# Nanobody design against a bacterial thioesterase

The target is a bacterial thioesterase, possibly a single domain of it.

Target sequence: MGPTVVEEGEFAGWMMWPQDPFEHAAGPFYFRKDEQGPVCAFRAEERHMNGLGSLHGGCFMSFADFALFGIATDELHGSEEGGAAVTVAFNAEFLAGAKPGDWIEARGEVLKAGRSILFVRGIITANGTPCLNFSGTLKRVRR

Starting nanobody, numbered sequentially along the chain: QVQLVESGGGLVQPGRSLRLSCAASGYTGIIAYMAWYRQAPGKQRELVASITILFKPKYADSVKGRFTISRDNGKNTVYLQMNSLKPEDTAVYYCNVASLQYWGQGTQVTVSS

This is the structural model for those sequences.
Amino acid sequence: MGPTVVEEGEFAGWMMWPQDPFEHAAGPFYFRKDEQGPVCAFRAEERHMNGLGSLHGGCFMSFADFALFGIATDELHGSEEGGAAVTVAFNAEFLAGAKPGDWIEARGEVLKAGRSILFVRGIITANGTPCLNFSGTLKRVRR
Amino acid sequence: QVQLVESGGGLVQPGRSLRLSCAASGYTGIIAYMAWYRQAPGKQRELVASITILFKPKYADSVKGRFTISRDNGKNTVYLQMNSLKPEDTAVYYCNVASLQYWGQGTQVTVSS
Repeated sequence: MGPTVVEEGEFAGWMMWPQDPFEHAAGPFYFRKDEQGPVCAFRAEERHMNGLGSLHGGCFMSFADFALFGIATDELHGSEEGGAAVTVAFNAEFLAGAKPGDWIEARGEVLKAGRSILFVRGIITANGTPCLNFSGTLKRVRR
Repeated sequence: QVQLVESGGGLVQPGRSLRLSCAASGYTGIIAYMAWYRQAPGKQRELVASITILFKPKYADSVKGRFTISRDNGKNTVYLQMNSLKPEDTAVYYCNVASLQYWGQGTQVTVSS
């Protein structure tokens, strides 16, 4: 189950995961690599908002979980075909809200990639303003 | 709306230094990511340096050890200190925020005898 290239729209040329019904419902979320490294993004829409009109905290966390894998894509796929991993720890601090139309973006780094465990951290921004500081631990799974 | 204004470019001799500044407006808080890109005549725009509020700065191989990106803690201003300038550094330098979403107008740097 590898990522596929989006063919149309604002995210044409970006990648997404085709076999993740929850991400499609919560997002969709996209990723690619540029000269600054891995980057994940989506454009916030009304359907992503909470009852107060700001980006739902669950959407932030769902996107952050997606971004753990996007940030670590090279480390996860540096071995054979097994890129599979699961999130075993996740932490986040909510710094600011976001609004419909905002460019929501995550960047980060892999702090350590071991044989079984990867430690990843990142920041989600809205139009460049920090919204969520996050970290996670990924565990490789056998396939 | 985010607006970015670069300054500090100019004509200098090889081996000299320049300091570029990028002032951002339209923000109510700290800018999480900022990058400097450059574009020489006839070439594609390329990353020079990037800085975040949490991670170590990144540099293109061609400028490592000569250029330093930094930010002013209380302001939305980032800098590029360019030392030991070479003719190959001649380009328009652009400030960027949000993964190529927001760009300044650029500042010319010319390194020539």

All structures and binding outcomes here come from computation, not from experiment.

## Step 1

Replacing Tyr27 with Phe in CDR1 and Tyr102 with Asn in CDR3 is predicted to destabilize the complex severely. Both tyrosines hydrogen-bond to the target's Asn127, and Tyr27 also rests on its Gly128. Phe lacks the hydroxyl and Asn is much shorter, so the hold on this loop may fail. The variant has no reliable pose, and the starting design remains the running best.

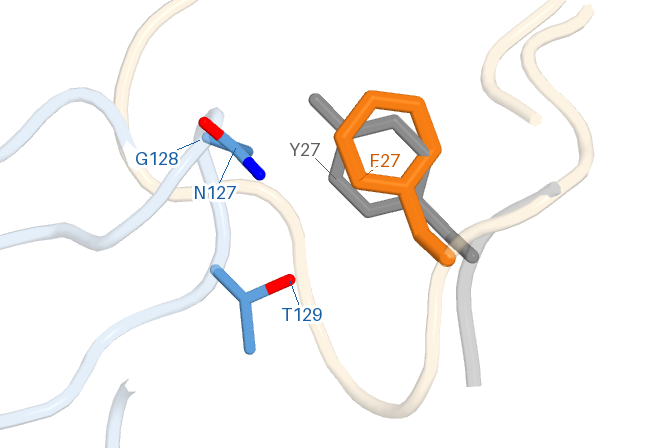
Tyr27 to Phe near Asn127, Gly128 and Thr129, with the old side chain gray, the new one orange and target residues blue. Only one of the repeated predictions is pictured each time, with dashes for its possible hydrogen bonds; the discussion ignores those that don't recur across predictions.

## Step 2

With Ala35 to Thr in CDR1 and Ser99 to Thr in CDR3, computed binding goes up. Ala35 only grazes the target's Gln36, whereas Thr35 hydrogen-bonds to it. Thr99 keeps serine's hydrogen bonds to the target's Glu105 and Arg107 and adds a backbone bond to Glu105. It also meets Trp14 and Val39 there, plausibly through its extra methyl group. Either replacement could help, and both enter the running best.

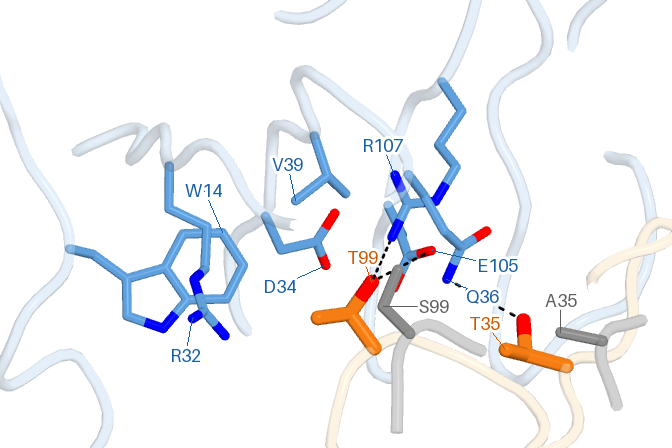
Ser99 to Thr and Ala35 to Thr, with target residues including Trp14, Gln36, Glu105 and Arg107.

## Step 3

Ala32 to Pro in CDR1, Phe55 to Met in CDR2 and Thr99 to Ser are predicted to impair binding greatly. No dependable pose emerges. Ala32 shares a backbone hydrogen bond with the target's Gly128, which proline, lacking an amide hydrogen, may disrupt. Met also removes the ring lying against the target's Glu109 and Arg121. Ser99 supported a pose in the starting design, so it is unlikely to be the sole cause.

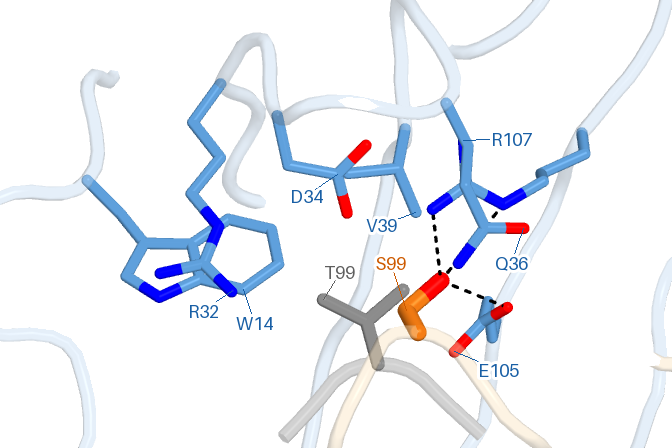
Thr99 to Ser among target residues including Trp14, Val39, Glu105 and Arg107.

## Step 4

Computed binding drops sharply with Tyr33 to Leu in CDR1, Leu54 to Gly in CDR2 and Thr99 to Ser. In the running best, Tyr33 hydrogen-bonds to the target's Glu105 and lies along Arg107, while Leu54 covers the target's Ile123. The replacements strip away a hydroxyl and considerable nonpolar surface, which may be why the model cannot place the variant with confidence.

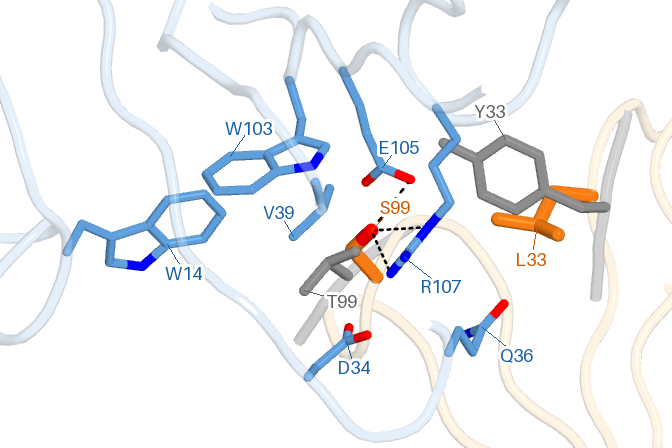
Thr99 to Ser and Tyr33 to Leu, with target residues including Trp14, Glu105 and Arg107.

## Step 5

Tyr33 to Lys with Leu54 to Ser is predicted to destabilize the complex strongly. Lys could in principle pair with the target's Glu105, but it also brings positive charge toward Arg107. Ser is a small, polar partner for the target's greasy Ile123. The pose is again uncertain, so both explanations are tentative.

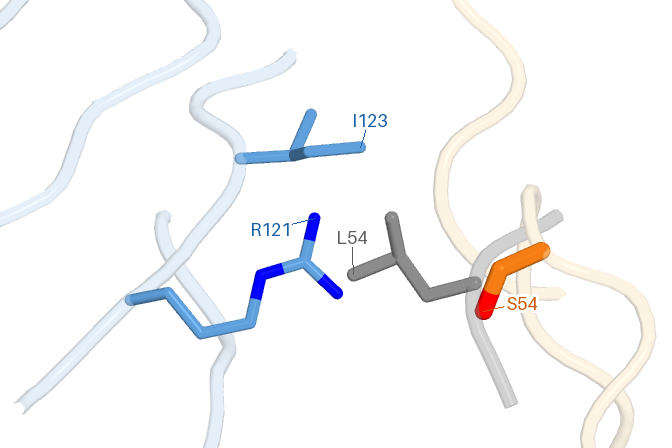
Leu54 to Ser beside the target's Arg121 and Ile123, with the variant laid onto the earlier design's pose.

## Step 6

When Ala32 becomes Leu and Ile53 in CDR2 becomes Val, computed binding goes down. Leu32 keeps the backbone bond to the target's Gly128 but leans on Ile123 and Thr125 instead of Pro130. The shorter Val53 loses isoleucine's contact with Ile123, and the binder's Phe55 leaves the target's Arg121. The added bulk at position 32 apparently does not offset these losses. The step 2 design remains the running best.

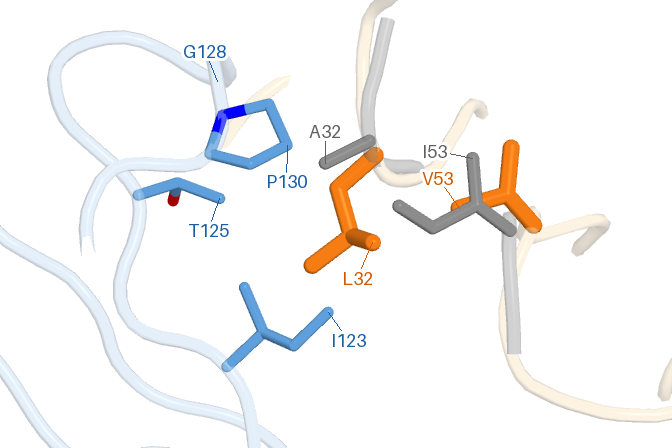
Ala32 to Leu and Ile53 to Val near the target's Ile123, Thr125, Gly128 and Pro130.

## Step 7

Thr35 to Asn, together with Leu100 to Asp in CDR3, is predicted to stabilize the complex. Leu100 only brushes the target's Arg32, but the Asp carboxylate forms a salt bridge with it. Asn35 makes just marginal contact with the target's Gln36 in this model, losing threonine's hydrogen bond. The charge pair is therefore the likelier source of the gain, though it is not tested alone. Both replacements are carried forward.

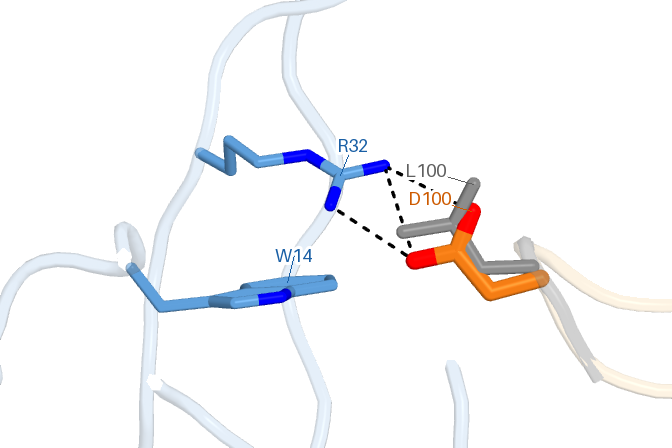
Leu100 to Asp beside the target's Trp14 and Arg32.

## Step 8

Ala32 to Pro, Tyr33 to Leu and Thr99 to Ser together send computed binding far down. The variant finds no trustworthy pose. These positions normally hold the target's Gly128 and Pro130, its Arg107 and Thr125, and its Trp14 and Glu105, respectively. Each replacement has appeared in an earlier unfavorable combination, but their separate costs remain unknown.

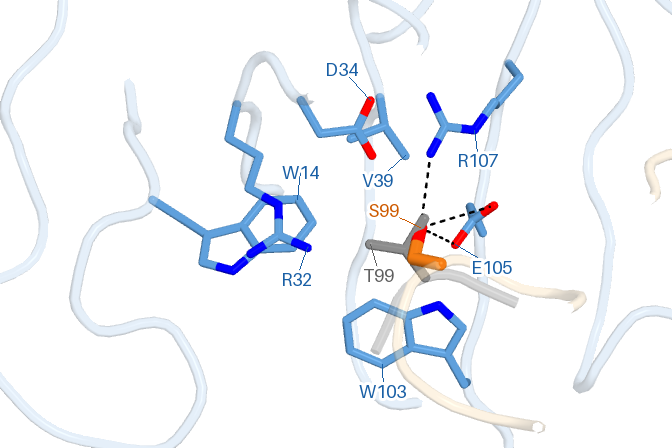
Thr99 to Ser with target residues including Trp14, Trp103, Glu105 and Arg107.

## Step 9

The combination of Tyr27 to Phe, Ile31 to Leu in CDR1 and Ile53 to Tyr is predicted to improve binding. Leu31 settles against the target's Gly128, which Ile31 hardly reaches. Phe27 gives up the hydrogen bond to the target's Asn127, and Tyr53 loses close contact with Ile123 and Pro130. The binder's Leu54 and Phe55 also shed contacts.

In exchange, the binder's Thr28 hydrogen-bonds to the target's Thr129, and its Lys56 forms a salt bridge with Glu109. The gain may thus come from a resettling of the loops. All three replacements join the running best, and the tolerance of Phe27 here casts suspicion on Asn102 in step 1.

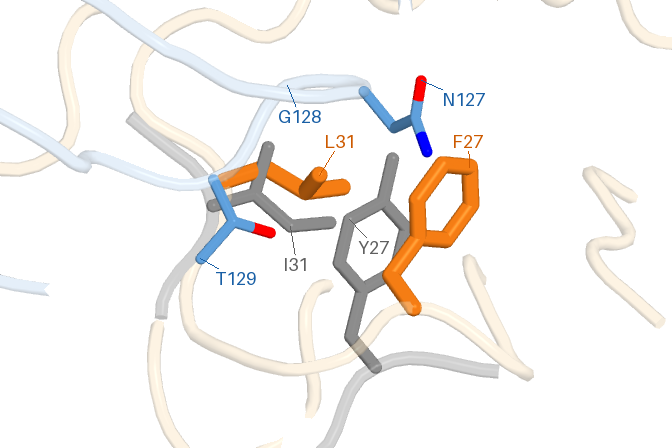
Tyr27 to Phe and Ile31 to Leu near the target's Asn127, Gly128 and Thr129.

## Step 10

Asp100 to Asn with Gln101 to Glu in CDR3 is predicted to impair binding severely. Neutral Asn100 loses the salt bridge to the target's Arg32 and lies against Trp103. Glu101 stays on Trp103 and turns glutamine's hydrogen bond with the target's Arg43 into a salt bridge. Moving the negative charge along by one residue seems a poor trade, consistent with Arg32 being the more valuable partner.

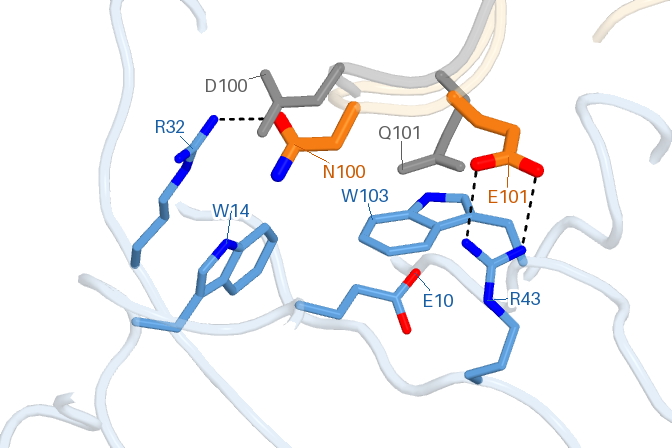
Gln101 to Glu and Asp100 to Asn, with target residues including Arg32, Arg43 and Trp103.

## Step 11

Computed binding falls steeply with Leu31 to Glu, Tyr33 to Ala and, in CDR2, Ser50 to Tyr. Glu31 loses leucine's close fit on the target's Gly128, and Ala33 no longer reaches Arg107. Tyr50 touches the target's Gln36 without serine's hydrogen bond. The binder's Tyr53 moves onto Arg107, but its Ala32 loses the backbone bond to Gly128 and the Lys56 salt bridge breaks, suggesting a wider shift in fit.

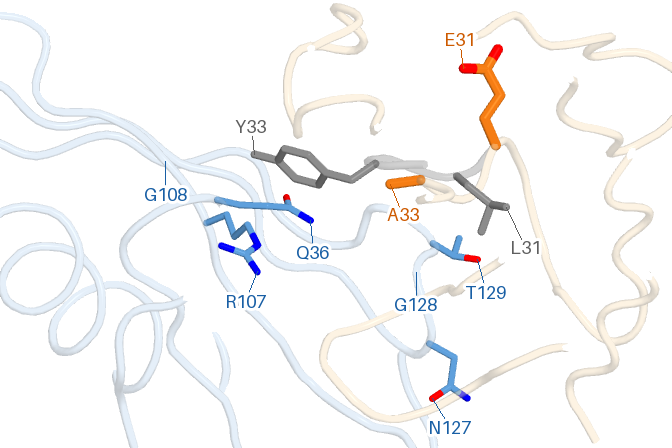
Leu31 to Glu and Tyr33 to Ala, with target residues including Gln36, Arg107 and Gly128.

## Step 12

Tyr33 to Gln and Ser50 to His leave computed binding about the same. Gln33 trades contact with the target's Arg107 for a hydrogen bond to Gln36. His50 preserves serine's bond to that glutamine, while the binder's Lys58 loses its bond to the Gln36 backbone. Gains and losses appear to cancel, so a ring at position 33 is not essential in this setting. The running best is unchanged.

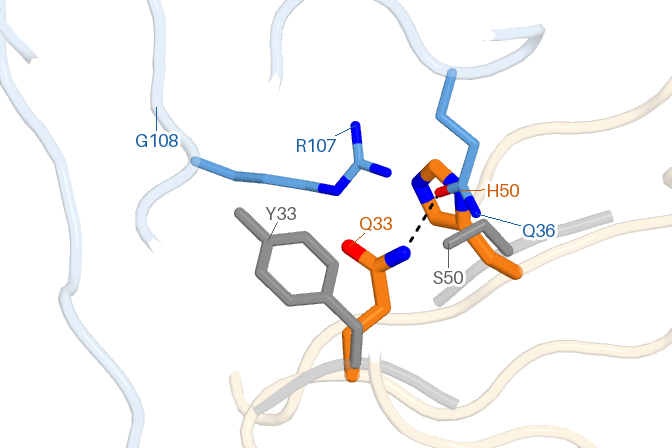
Tyr33 to Gln and Ser50 to His near the target's Gln36, Arg107 and Gly108.

## Step 13

Gly29 to Thr in CDR1 plus Ser50 to Phe is predicted to destabilize the complex. Thr29 presses on the target's Thr129 more closely than glycine does, but the binder's Thr28 loses its hydrogen bond there. Phe50 lies against the target's Gln36 and has no polar group to bond with it. The binder's Lys56 and Lys58 also lose their links, so new packing seems not to repay the lost polar contacts.

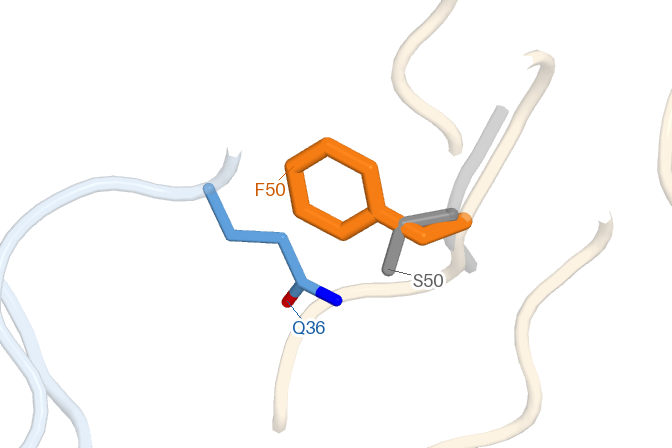
Ser50 to Phe beside the target's Gln36.

## Step 14

With Leu31 to Ile and Tyr102 to Val, computed binding goes far down. Ile31 loosens contact with the target's Gly128, and Val102 can neither reach nor hydrogen-bond to Asn127 as tyrosine does. The binder's Thr28 and Lys56 lose their polar links, and its Thr99 leaves the target's Trp14. Earlier running bests carry Ile31, so Val102 is the stronger suspect, in line with step 1.

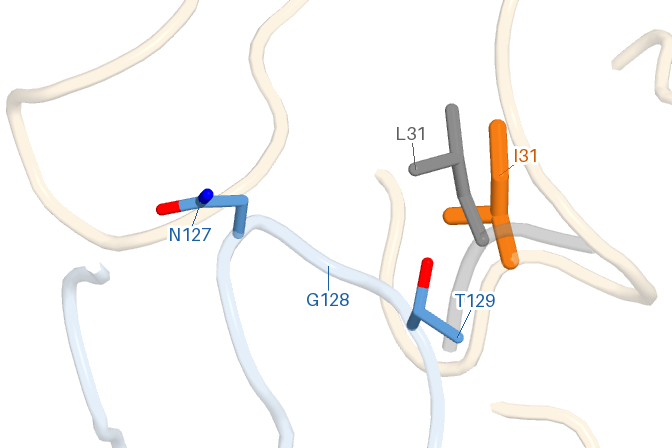
Leu31 to Ile near the target's Asn127, Gly128 and Thr129.

## Step 15

Leu31 to Ser and Gln101 to Tyr are predicted to impair binding heavily. Ser offers little surface to the target's Gly128, and a bulky ring may not fit where Gln101 bonds to the target's Arg43 and rests on Trp103. With no convincing pose, neither idea can be checked.

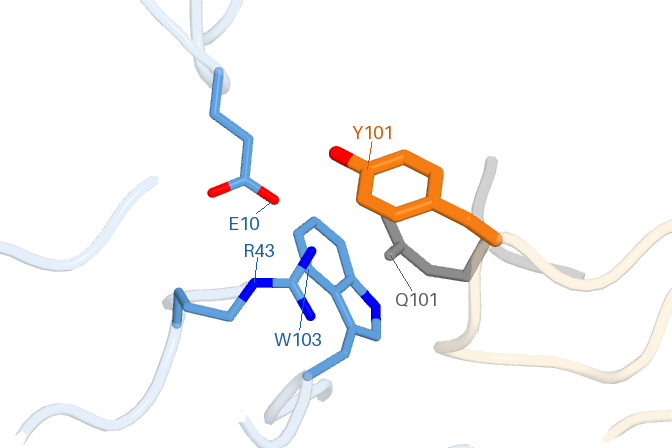
Gln101 to Tyr near the target's Glu10, Arg43 and Trp103, with the variant laid onto the earlier design's pose.

## Step 16

Thr99 to Asn with Asp100 to Gln is predicted to destabilize the complex greatly. Asn lacks the methyl and hydroxyl that seem to suit the target's Trp14, Glu105 and Arg107, and neutral Gln cannot form a salt bridge with Arg32. The model gives this variant no settled position.

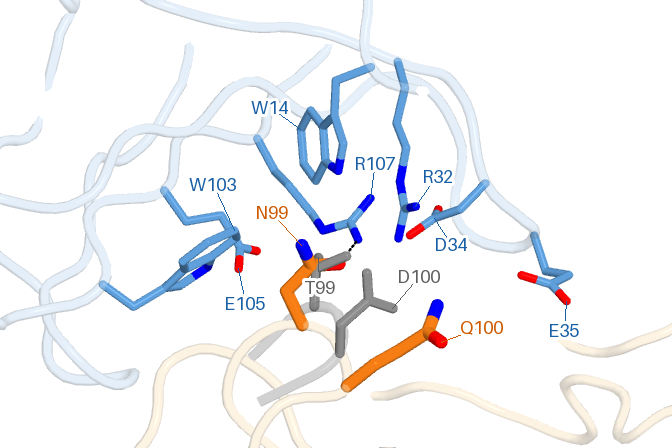
Thr99 to Asn and Asp100 to Gln, with target residues including Trp14, Arg32, Glu105 and Arg107.

## What the predictions favor

The best design overall comes from step 9, with a confidently modelled interface and predicted binding far above the start. It carries Phe27, Leu31, Asn35, Tyr53, Thr99 and Asp100.

Final sequence: QVQLVESGGGLVQPGRSLRLSCAASGFTGILAYMNWYRQAPGKQRELVASITYLFKPKYADSVKGRFTISRDNGKNTVYLQMNSLKPEDTAVYYCNVATDQYWGQGTQVTVSS

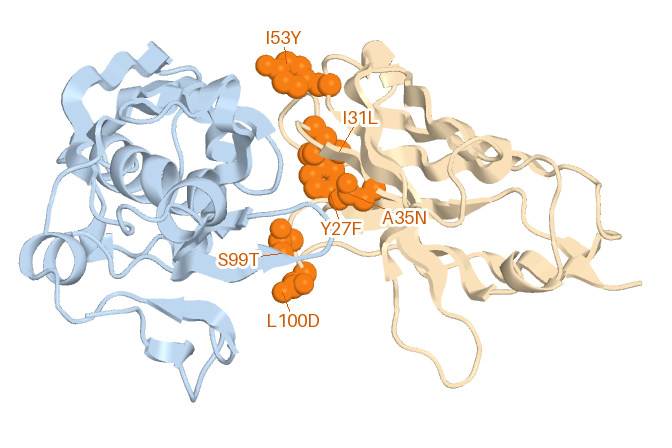
The whole final complex, with the target pale blue, the binder pale orange and side chains that differ from the start as orange spheres.

In CDR3, the predictions favor Thr99 against the target's Trp14, Glu105 and Arg107, an acidic residue at 100 for Arg32, Gln101 for Arg43 and Trp103, and Tyr102 for Asn127. In CDR1, they favor Leu31 and a small Ala32 against the target's Gly128 and Pro130, with Thr28 bonding to Thr129. Position 33 accepts Tyr, or Gln when paired with His50.

The target's Gln36 is best surrounded by hydrogen-bonding groups, supplied in the final model by the binder's Asn35, Tyr37, Ser50 and Lys58. The binder's Leu47 holds the target's Glu35 through a backbone bond, and Lys56 pairs with Glu109.

The changes to avoid are proline at 32, small residues at 54 or 102, Phe or Tyr at 50, and loss of the charge at 100. Each is seen only in combination with other replacements, so these cautions are inferences.